Mutation notes on a nanobody against a HEPN domain-containing protein

The target was a HEPN domain-containing protein from Acidianus; the sequence used may be one domain of it.

Target sequence: MMLIRTSAEIYLEEADEFLNKGDLVDACEKYYKAARESIILLAYKYNIHGDNIEDIVTKLAEILGDNIISYWAGASLLYTARKELDAELIKMYRQDVVELVNLANEKFNS

Starting nanobody, numbered sequentially along the chain: QVQLQESGGGLVQAGGSLRLSCAASGRTFSILVMGWFRKAPGKEREFVAAIIHDGWATYYADSVKGRFAFSRDNAKNTVYLQMNSLKPEDTAVYYCVAALRASGPLRDPENYDYWGQGTQVTVSS

Here is the predicted structure of the unmutated complex.
């Protein structure tokens, strides 16, 4: 079965390319974009509306479980601290982005 | 590594207020998930509050919700726990805690890698 690639997956791959080249700030920004796109896709799927992305995440957590809050916390940190993170910390928070991207892909293709 | 220093504990009358502070050093403060746990004699450690790294979400134990307010000041590398309407049952040693990730249940003490030494809060009737 061939699954449709989401924009979030494409952003995640682009972020990994930046990370592999050592372009750490660009990697962080693209990881954040992948995570943000994942939240948008999930909001569409569940017809969730909010005043801002964190409000949407909170409402999504009521449906999907509190792990989404933790994943978004790590993903948002990649953006806010992007000038301070080294490659090892970026890889640590990348795990949270991957979880969001995978969740969105799973729900979007179901 | 992360070092945490609590302050602001002490003796206060029931109904009173107290503000705990916790200063962090060693790692960039803005990336830490911060929290407070408390330990009363004869009881297990109890979750009090947690705050996400940039302060966009704050979580409280039901027993303190509405009475305690948790905040962070990234410019000072410090978090604050404002404790109002204090009750004798709030008497405990209060521990500042920190973690690099918000992964797992924030209410579980095992998810926090760094612990302060604790500060005593005593609420007299």
């Amino acid at each position: 079965m061939m699954l449709i690639r989401t924009s979030a997956e494409i952003y995640l791959e682009e972020a990994d390319e930046f990370l592999n080249k050592g372009d750490l700030v660009d990697a962080c920004e693209k990881y954040y974009k992948a995570a943000r796109e994942s939240i948008i896709l999930l909001a569409y799927k569940y017809n969730i509306h909010g005043d801002n992305i964190e409000d949407i995440v909170t409402k999504l957590a009521e449906i999907l479980g509190d792990n989404i809050i933790s994943y978004w916390a790590g993903a948002s940190l990649l953006y806010t601290a992007r000038k301070e993170l080294d490659a090892e910390l970026i890889k640590m928070y990348r795990q949270d982005v991957v979880e969001l991207v995978n969740l969105a892909n799973e729900k979007f293709n179901s | 590594q992360v070092q945490l220093q609590e302050s602001g504990g002490g003796l206060v009358q029931a109904g009173g207020s107290l503000r705990l502070s916790c200063a962090a050093s060693g790692r960039t403060f803005s990336i830490l998930v911060m929290g407070w746990f408390r330990k009363a004699p004869g009881k297990e450690r109890e979750f009090v509050a947690a705050i996400i790294h940039d302060g966009w979400a704050t979580y409280y134990a039901d027993s303190v919700k509405g009475r305690f307010a948790f905040s962070r000041d990234n410019a000072k590398n410090t978090v604050y726990l404002q404790m109002n309407s204090l009750k004798p049952e709030d008497t405990a040693v209060y521990y500042c805690v920190a973690a690099l990730r918000a992964s797992g249940p924030l209410r579980d003490p095992e998810n926090y890698d760094y612990w302060g030494q604790g500060t005593q809060v005593t609420v007299s009737s």

Every structure and every effect on binding described here was inferred by computation, and none was observed at the bench.

The first mutant carried two mutations, I31→N in CDR1 and S103→T in CDR3. In the starting design, the current lead at this point, I31 sat against L77 of the target, while S103 made only slight contact with target S70. The pair was predicted to be neutral, so the lead stayed as it was. N31 still rested on L77 and T103 still grazed S70, while the binder's unchanged R101 picked up contact with Q95. With both sites touching what they had touched before, a result near zero was plausible, though the two mutations were not separated.

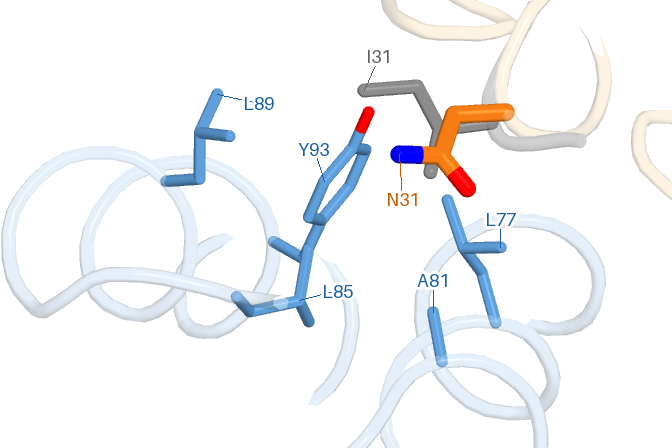
Close-up of I31→N, with the old side chain in gray, the new one in orange and target residues L77, A81, L85, L89 and Y93 in blue. Throughout, dashed lines are the polar contacts of just the one model drawn; the discussion ignores those that don't recur across predictions.

Next came S30→Q, also in CDR1. S30 had formed a hydrogen bond with target E84. This mutant, too, was predicted to be neutral and was not kept. The modelled pose shifted: the bond to E84 was gone, and the backbone of Q30 bonded to Y93 instead. Around it, binder F29 met L85 and L32 met A73 and L77, while I31 lost L77. The likely reading is an even exchange, with new contacts making up for old ones.

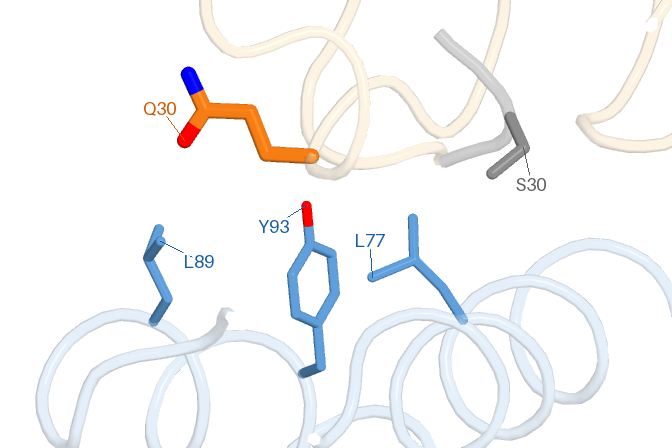
Close-up of S30→Q, with the old binder laid onto the new pose and target residues L77, L89 and Y93 drawn.

Y59→L changed a CDR2 residue whose side chain only brushed target I69. The mutation was predicted to be beneficial, and L59 was carried forward. L59 itself made little contact, just touching D66. The gains appeared at neighboring binder residues: I52 reached I69, W56 reached V57, and R101 reached Q95. Perhaps the smaller, purely nonpolar leucine let the surrounding residues settle closer, but its own contacts do not explain the improvement.

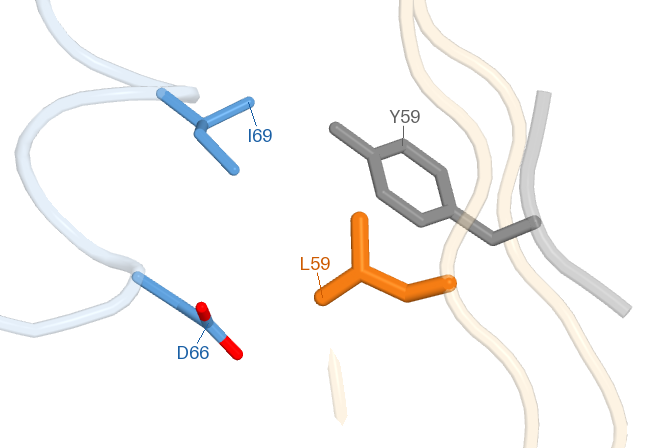
Close-up of Y59→L, with target residues D66 and I69 drawn.

Two CDR3 mutations were then made together, R101→Y and L106→R. R101 had lain along M92, Q95 and D96, with a hydrogen bond to Q95 and a salt bridge to D96; L106 had lightly touched S70. The double mutant was predicted to be strongly deleterious and was dropped. The modelled binding position was no longer reliable, so no new contacts can be read from it. Y101 could not have kept the charge pairing with D96, and R106 put a long charged chain where a nonpolar one had been. Either change, or both, might be responsible.

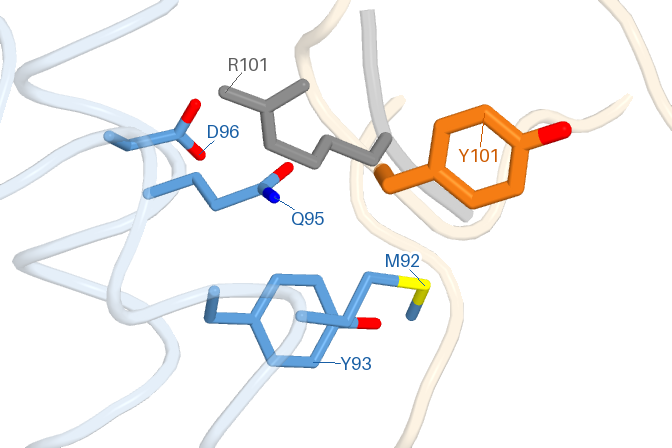
Close-up of R101→Y, with target residues M92, Y93, Q95 and D96 drawn.

F29→R replaced a CDR1 aromatic that rested against target E84 and L85. The mutation was predicted to be deleterious, and F29 was retained. R29 did form a salt bridge with E84, and binder W56 gained contact with A73, but the contact with L85 disappeared. A likely reason is that a charged side chain is a poor partner for leucine, and that the new ion pair did not repay the lost nonpolar contact.

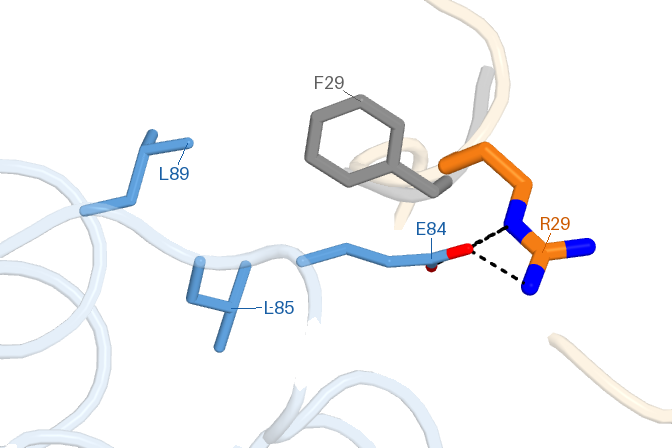
Close-up of F29→R, with target residues E84, L85 and L89 drawn.

The next mutant returned to position 31 in CDR1, this time with I31→W. In the current lead, I31 made only marginal contact with target L77 and Y93. I31→W was predicted to be strongly beneficial, and W31 joined the lead. The tryptophan lay across L77, A81, E84, L85 and L89, a mostly nonpolar patch. Size is the probable explanation: the larger side chain could cover target surface that isoleucine was too short to reach.

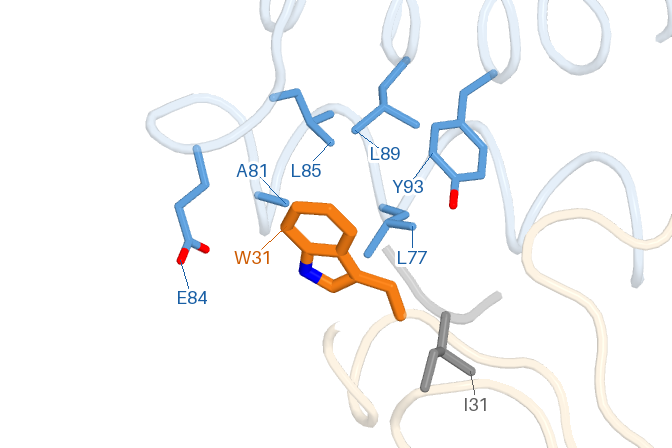
Close-up of I31→W, with target residues L77, A81, E84, L85, L89 and Y93 drawn.

P105→S altered a CDR3 residue that had leaned against target N67. This mutation was predicted to be beneficial and was carried forward. In place of the proline contact, the backbone of S105 formed a hydrogen bond with N67. Serine lacks proline's rigid ring, which may have let the loop adopt a position that suited this polar neighbor better.

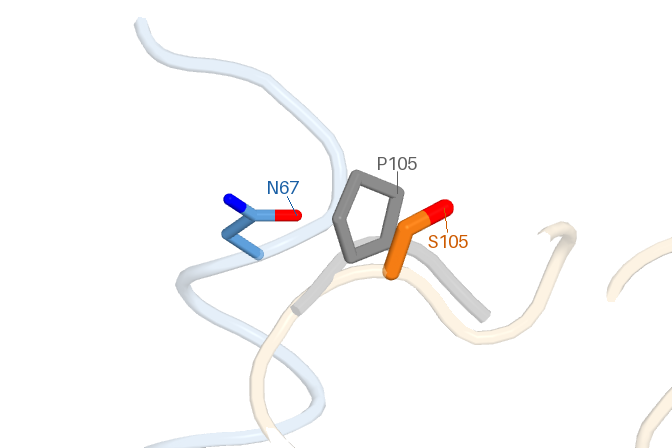
Close-up of P105→S, with target residue N67 drawn.

L100→Y was tried next, in CDR3. L100 contacted M92 with its side chain and bonded to Y93 through its backbone. The mutant was predicted to be neutral, and L100 stayed. Y100 kept the backbone bond to Y93 but lost the contact with M92. Since the backbone bond does not depend on the side chain's identity, its survival may have limited the effect of the swap.

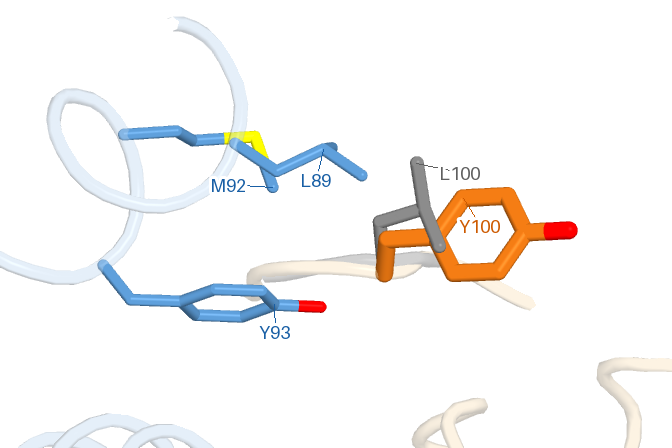
Close-up of L100→Y, with target residues L89, M92 and Y93 drawn.

Another double mutant combined W31→L in CDR1 with L106→P in CDR3. W31 covered L77, A81, E84, L85 and L89, while L106 lightly touched I69 and S70. Together the mutations were predicted to be deleterious, and neither was kept. L31 held on to L77 alone, and P106 moved against D66. The shorter leucine gave up most of the tryptophan's contact area, which probably hurt, but the proline may have contributed as well.

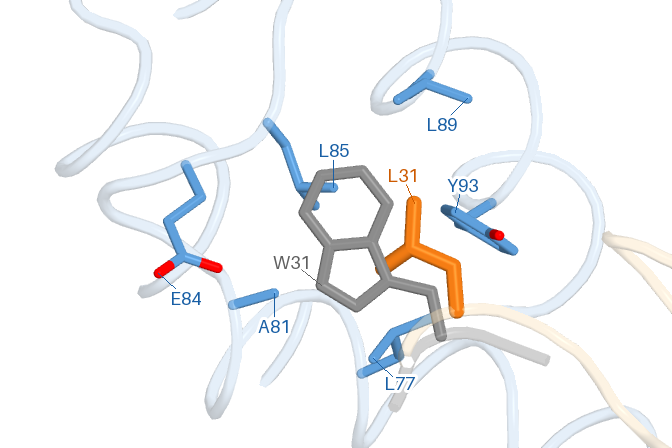
Close-up of W31→L, with target residues L77, A81, E84, L85, L89 and Y93 drawn.

I52→V in CDR2 was paired with D108→R in CDR3. I52 sat against target I69 and A73; D108 had no lasting contact with the target. The pair was predicted to be beneficial, and both mutations entered the lead. The contacts alone would not have suggested this: V52 kept A73 but lost I69, S105 lost its backbone bond to N67, and R108 still made no lasting contact. One possibility is that replacing a negative charge with a positive one suited a target surface containing several acidic residues. Still, the two mutations were never tested apart.

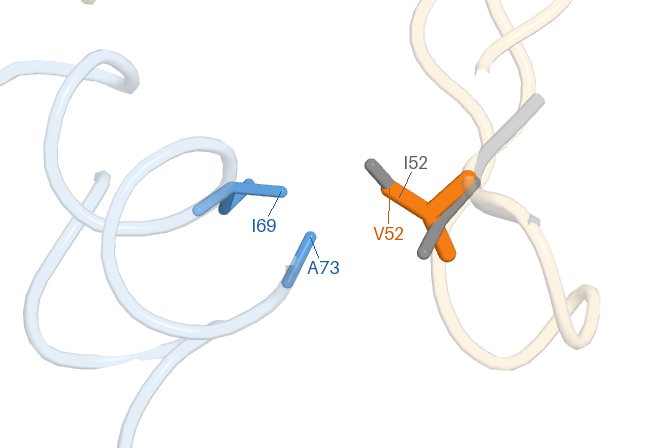
Close-up of I52→V, with target residues I69 and A73 drawn.

G104→S was a small change in CDR3, at a glycine whose backbone bonded to target S70. It was predicted to be neutral, so G104 remained. S104 lost that bond and made only faint contact with N67, S70 and Y71, and the nearby L106 came away from S70. Serine's small polar side chain may have been tolerated beside these largely polar residues, although the contacts do not show what offset the losses.

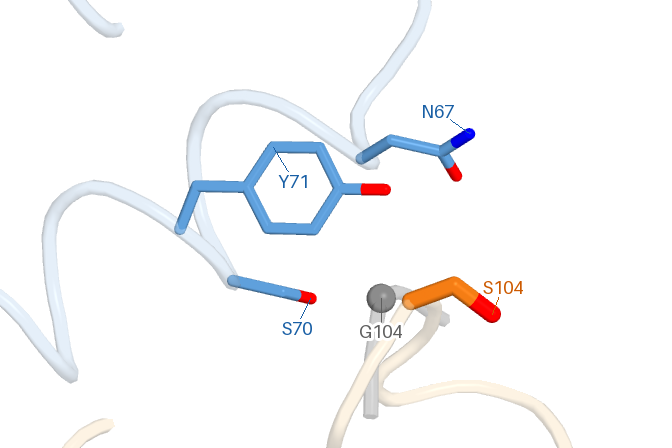
Close-up of G104→S, with target residues N67, S70 and Y71 drawn.

L100→Y was then repeated, now in a lead that also carried V52 and R108. L100 had the same partners as before, M92 through its side chain and Y93 through its backbone. Once more the mutation was predicted to be neutral, and leucine was kept. Y100 again preserved the bond to Y93 and lost M92; this time the backbone bond from G104 to S70 vanished too. The agreement between the two backgrounds suggests that the side chain at position 100 mattered little.

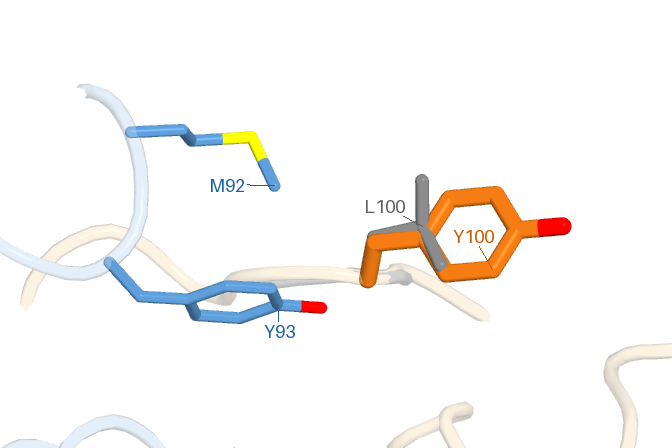
Close-up of L100→Y in the later lead, with target residues M92 and Y93 drawn.

L59→Y put the original tyrosine back into CDR2. By now L59 rested against target D66. The reversal was predicted to be strongly deleterious, and leucine was retained. Y59 actually touched more of the target, meeting both D66 and I69, while L106 lost S70. That one lost contact hardly accounts for so large a drop; the bulk of tyrosine may have strained the surrounding fit, but this remains a guess.

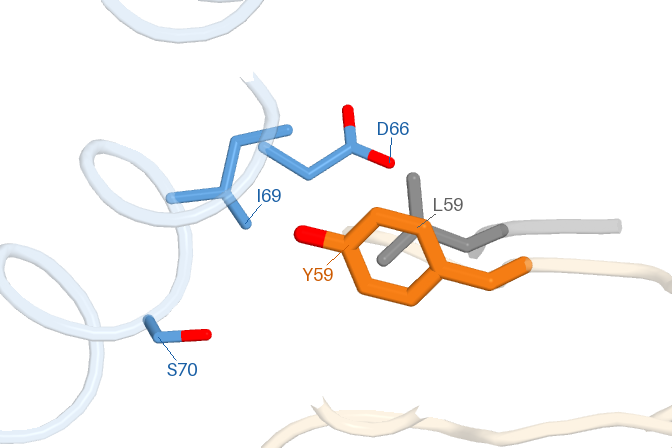
Close-up of L59→Y, with target residues D66, I69 and S70 drawn.

W31→K tested a charged side chain in CDR1, in place of the tryptophan spread over L77, A81, E84, L85 and L89. The mutant was predicted to be neutral, and W31 stayed in the lead. K31 kept L77 and formed a salt bridge with E84, while G104 lost its backbone bond to S70. The attraction between lysine and glutamate plausibly made up for the reduced nonpolar contact.

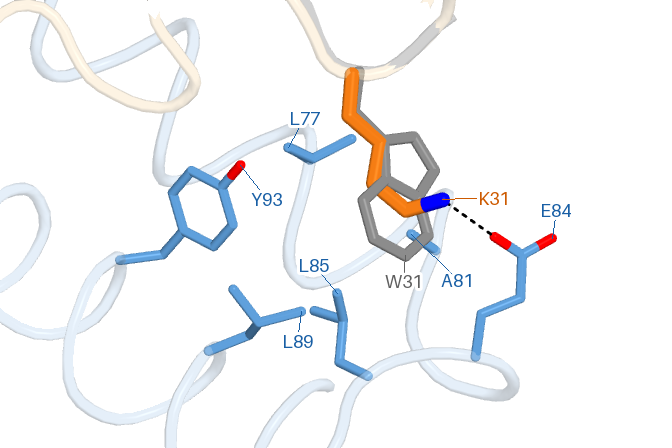
Close-up of W31→K, with target residues L77, A81, E84, L85, L89 and Y93 drawn.

With W31→Y, the same tryptophan contacts were at stake, but an aromatic ring was preserved. This mutation was also predicted to be neutral, leaving the lead unchanged. Y31 covered L77, A81 and L85 and added a hydrogen bond to E84, though it no longer reached L89. Tyrosine is both aromatic and polar, so it could probably serve the nonpolar patch and the glutamate at its edge together.

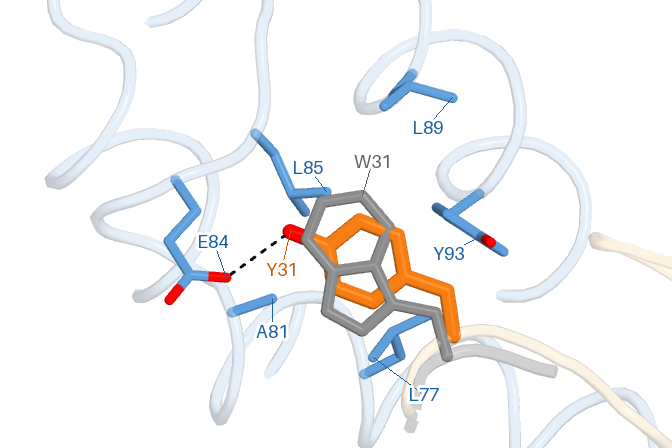
Close-up of W31→Y, with target residues L77, A81, E84, L85, L89 and Y93 drawn.

R101→S removed a long, charged CDR3 side chain that contacted M92, Q95 and D96 and formed a salt bridge with D96. The mutation was predicted to be neutral, and R101 was kept. S101 touched only M92, while the backbone of G104 gained a bond to N67. The salt bridge to D96 therefore seemed dispensable in the model, perhaps because the new bond partly compensated for it.

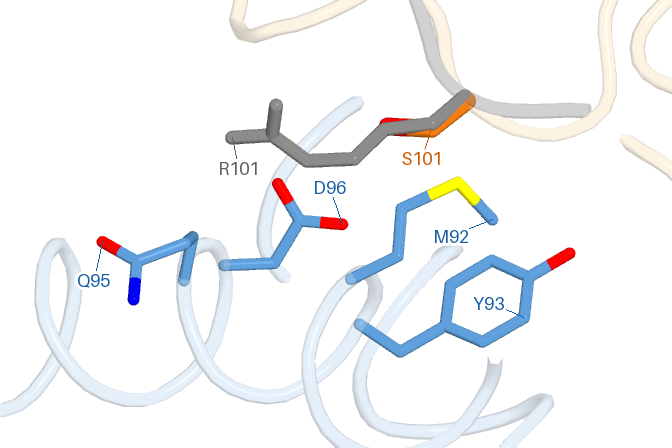
Close-up of R101→S, with target residues M92, Y93, Q95 and D96 drawn.

R107→N changed another CDR3 arginine, one that lay against target D66 and formed a salt bridge with it. This mutant was predicted to be deleterious, and R107 was retained. N107 had no lasting contact with the target. The shorter, uncharged asparagine could not replace the ion pair, which is the likely reason for the loss.

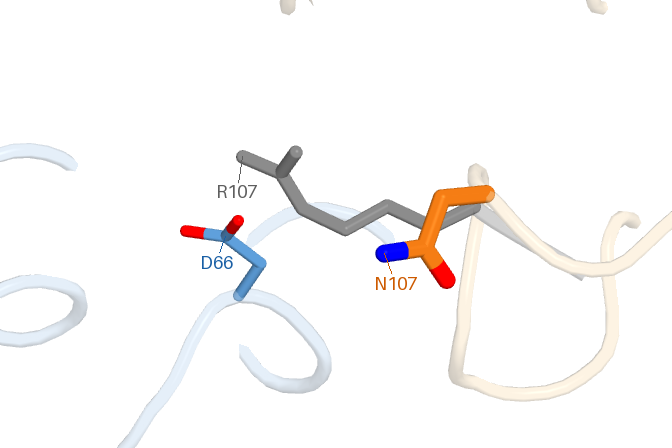
Close-up of R107→N, with target residue D66 drawn.

The best design was therefore the lead carrying Y59→L, I31→W, P105→S, I52→V and D108→R. It was predicted to be strongly beneficial relative to the starting nanobody, with a confidently modelled interface.

Final nanobody sequence: QVQLQESGGGLVQAGGSLRLSCAASGRTFSWLVMGWFRKAPGKEREFVAAIVHDGWATLYADSVKGRFAFSRDNAKNTVYLQMNSLKPEDTAVYYCVAALRASGSLRRPENYDYWGQGTQVTVSS

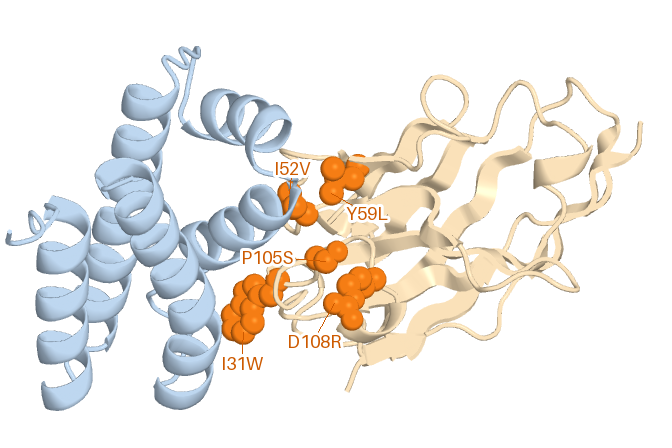
The whole final complex, with the target in pale blue, the binder in pale orange and the side chains that differ from the start shown as orange spheres.

For this target, the predictions favor a CDR1 side chain at position 31 that can reach across the patch formed by L77, A81, L85 and L89, or pair with E84 at its edge. Tryptophan far outperformed isoleucine, and tyrosine and lysine were predicted to match tryptophan. Asparagine was no better than isoleucine, and leucine fared poorly, although each was tested alongside a second mutation. Nearby, position 29 favored phenylalanine over arginine, even with a salt bridge on offer.

In CDR2, position 59 called for leucine rather than tyrosine, a preference seen in both directions. Valine at 52 was acceptable at the least, but its share of the gain cannot be separated from that of arginine at 108. H53, which bonded to the backbone of A73, and W56, which covered E54, V57, I69 and W72, were never varied. Their contacts argue for leaving them alone, but their importance was not tested.

In CDR3, the clearest need was a positive charge at 107 to meet D66. Arginine at 101 looked optional, since serine did as well; the failure of tyrosine there came together with arginine at 106. Position 100 accepted leucine or tyrosine while its backbone bond to Y93 persisted, and position 104 accepted glycine or serine. Serine was favored over proline at 105, though its bond to N67 was later lost without an overall penalty. Changes at 106 deserve caution, as both mutants that altered it did worse, each with another mutation present.

Overall, the predictions favor broad reach over the nonpolar patch, a compact nonpolar residue at 59 and a positive partner for D66. They advise against giving up nonpolar contact at 29 for charge, and against assuming that more contacts mean better binding.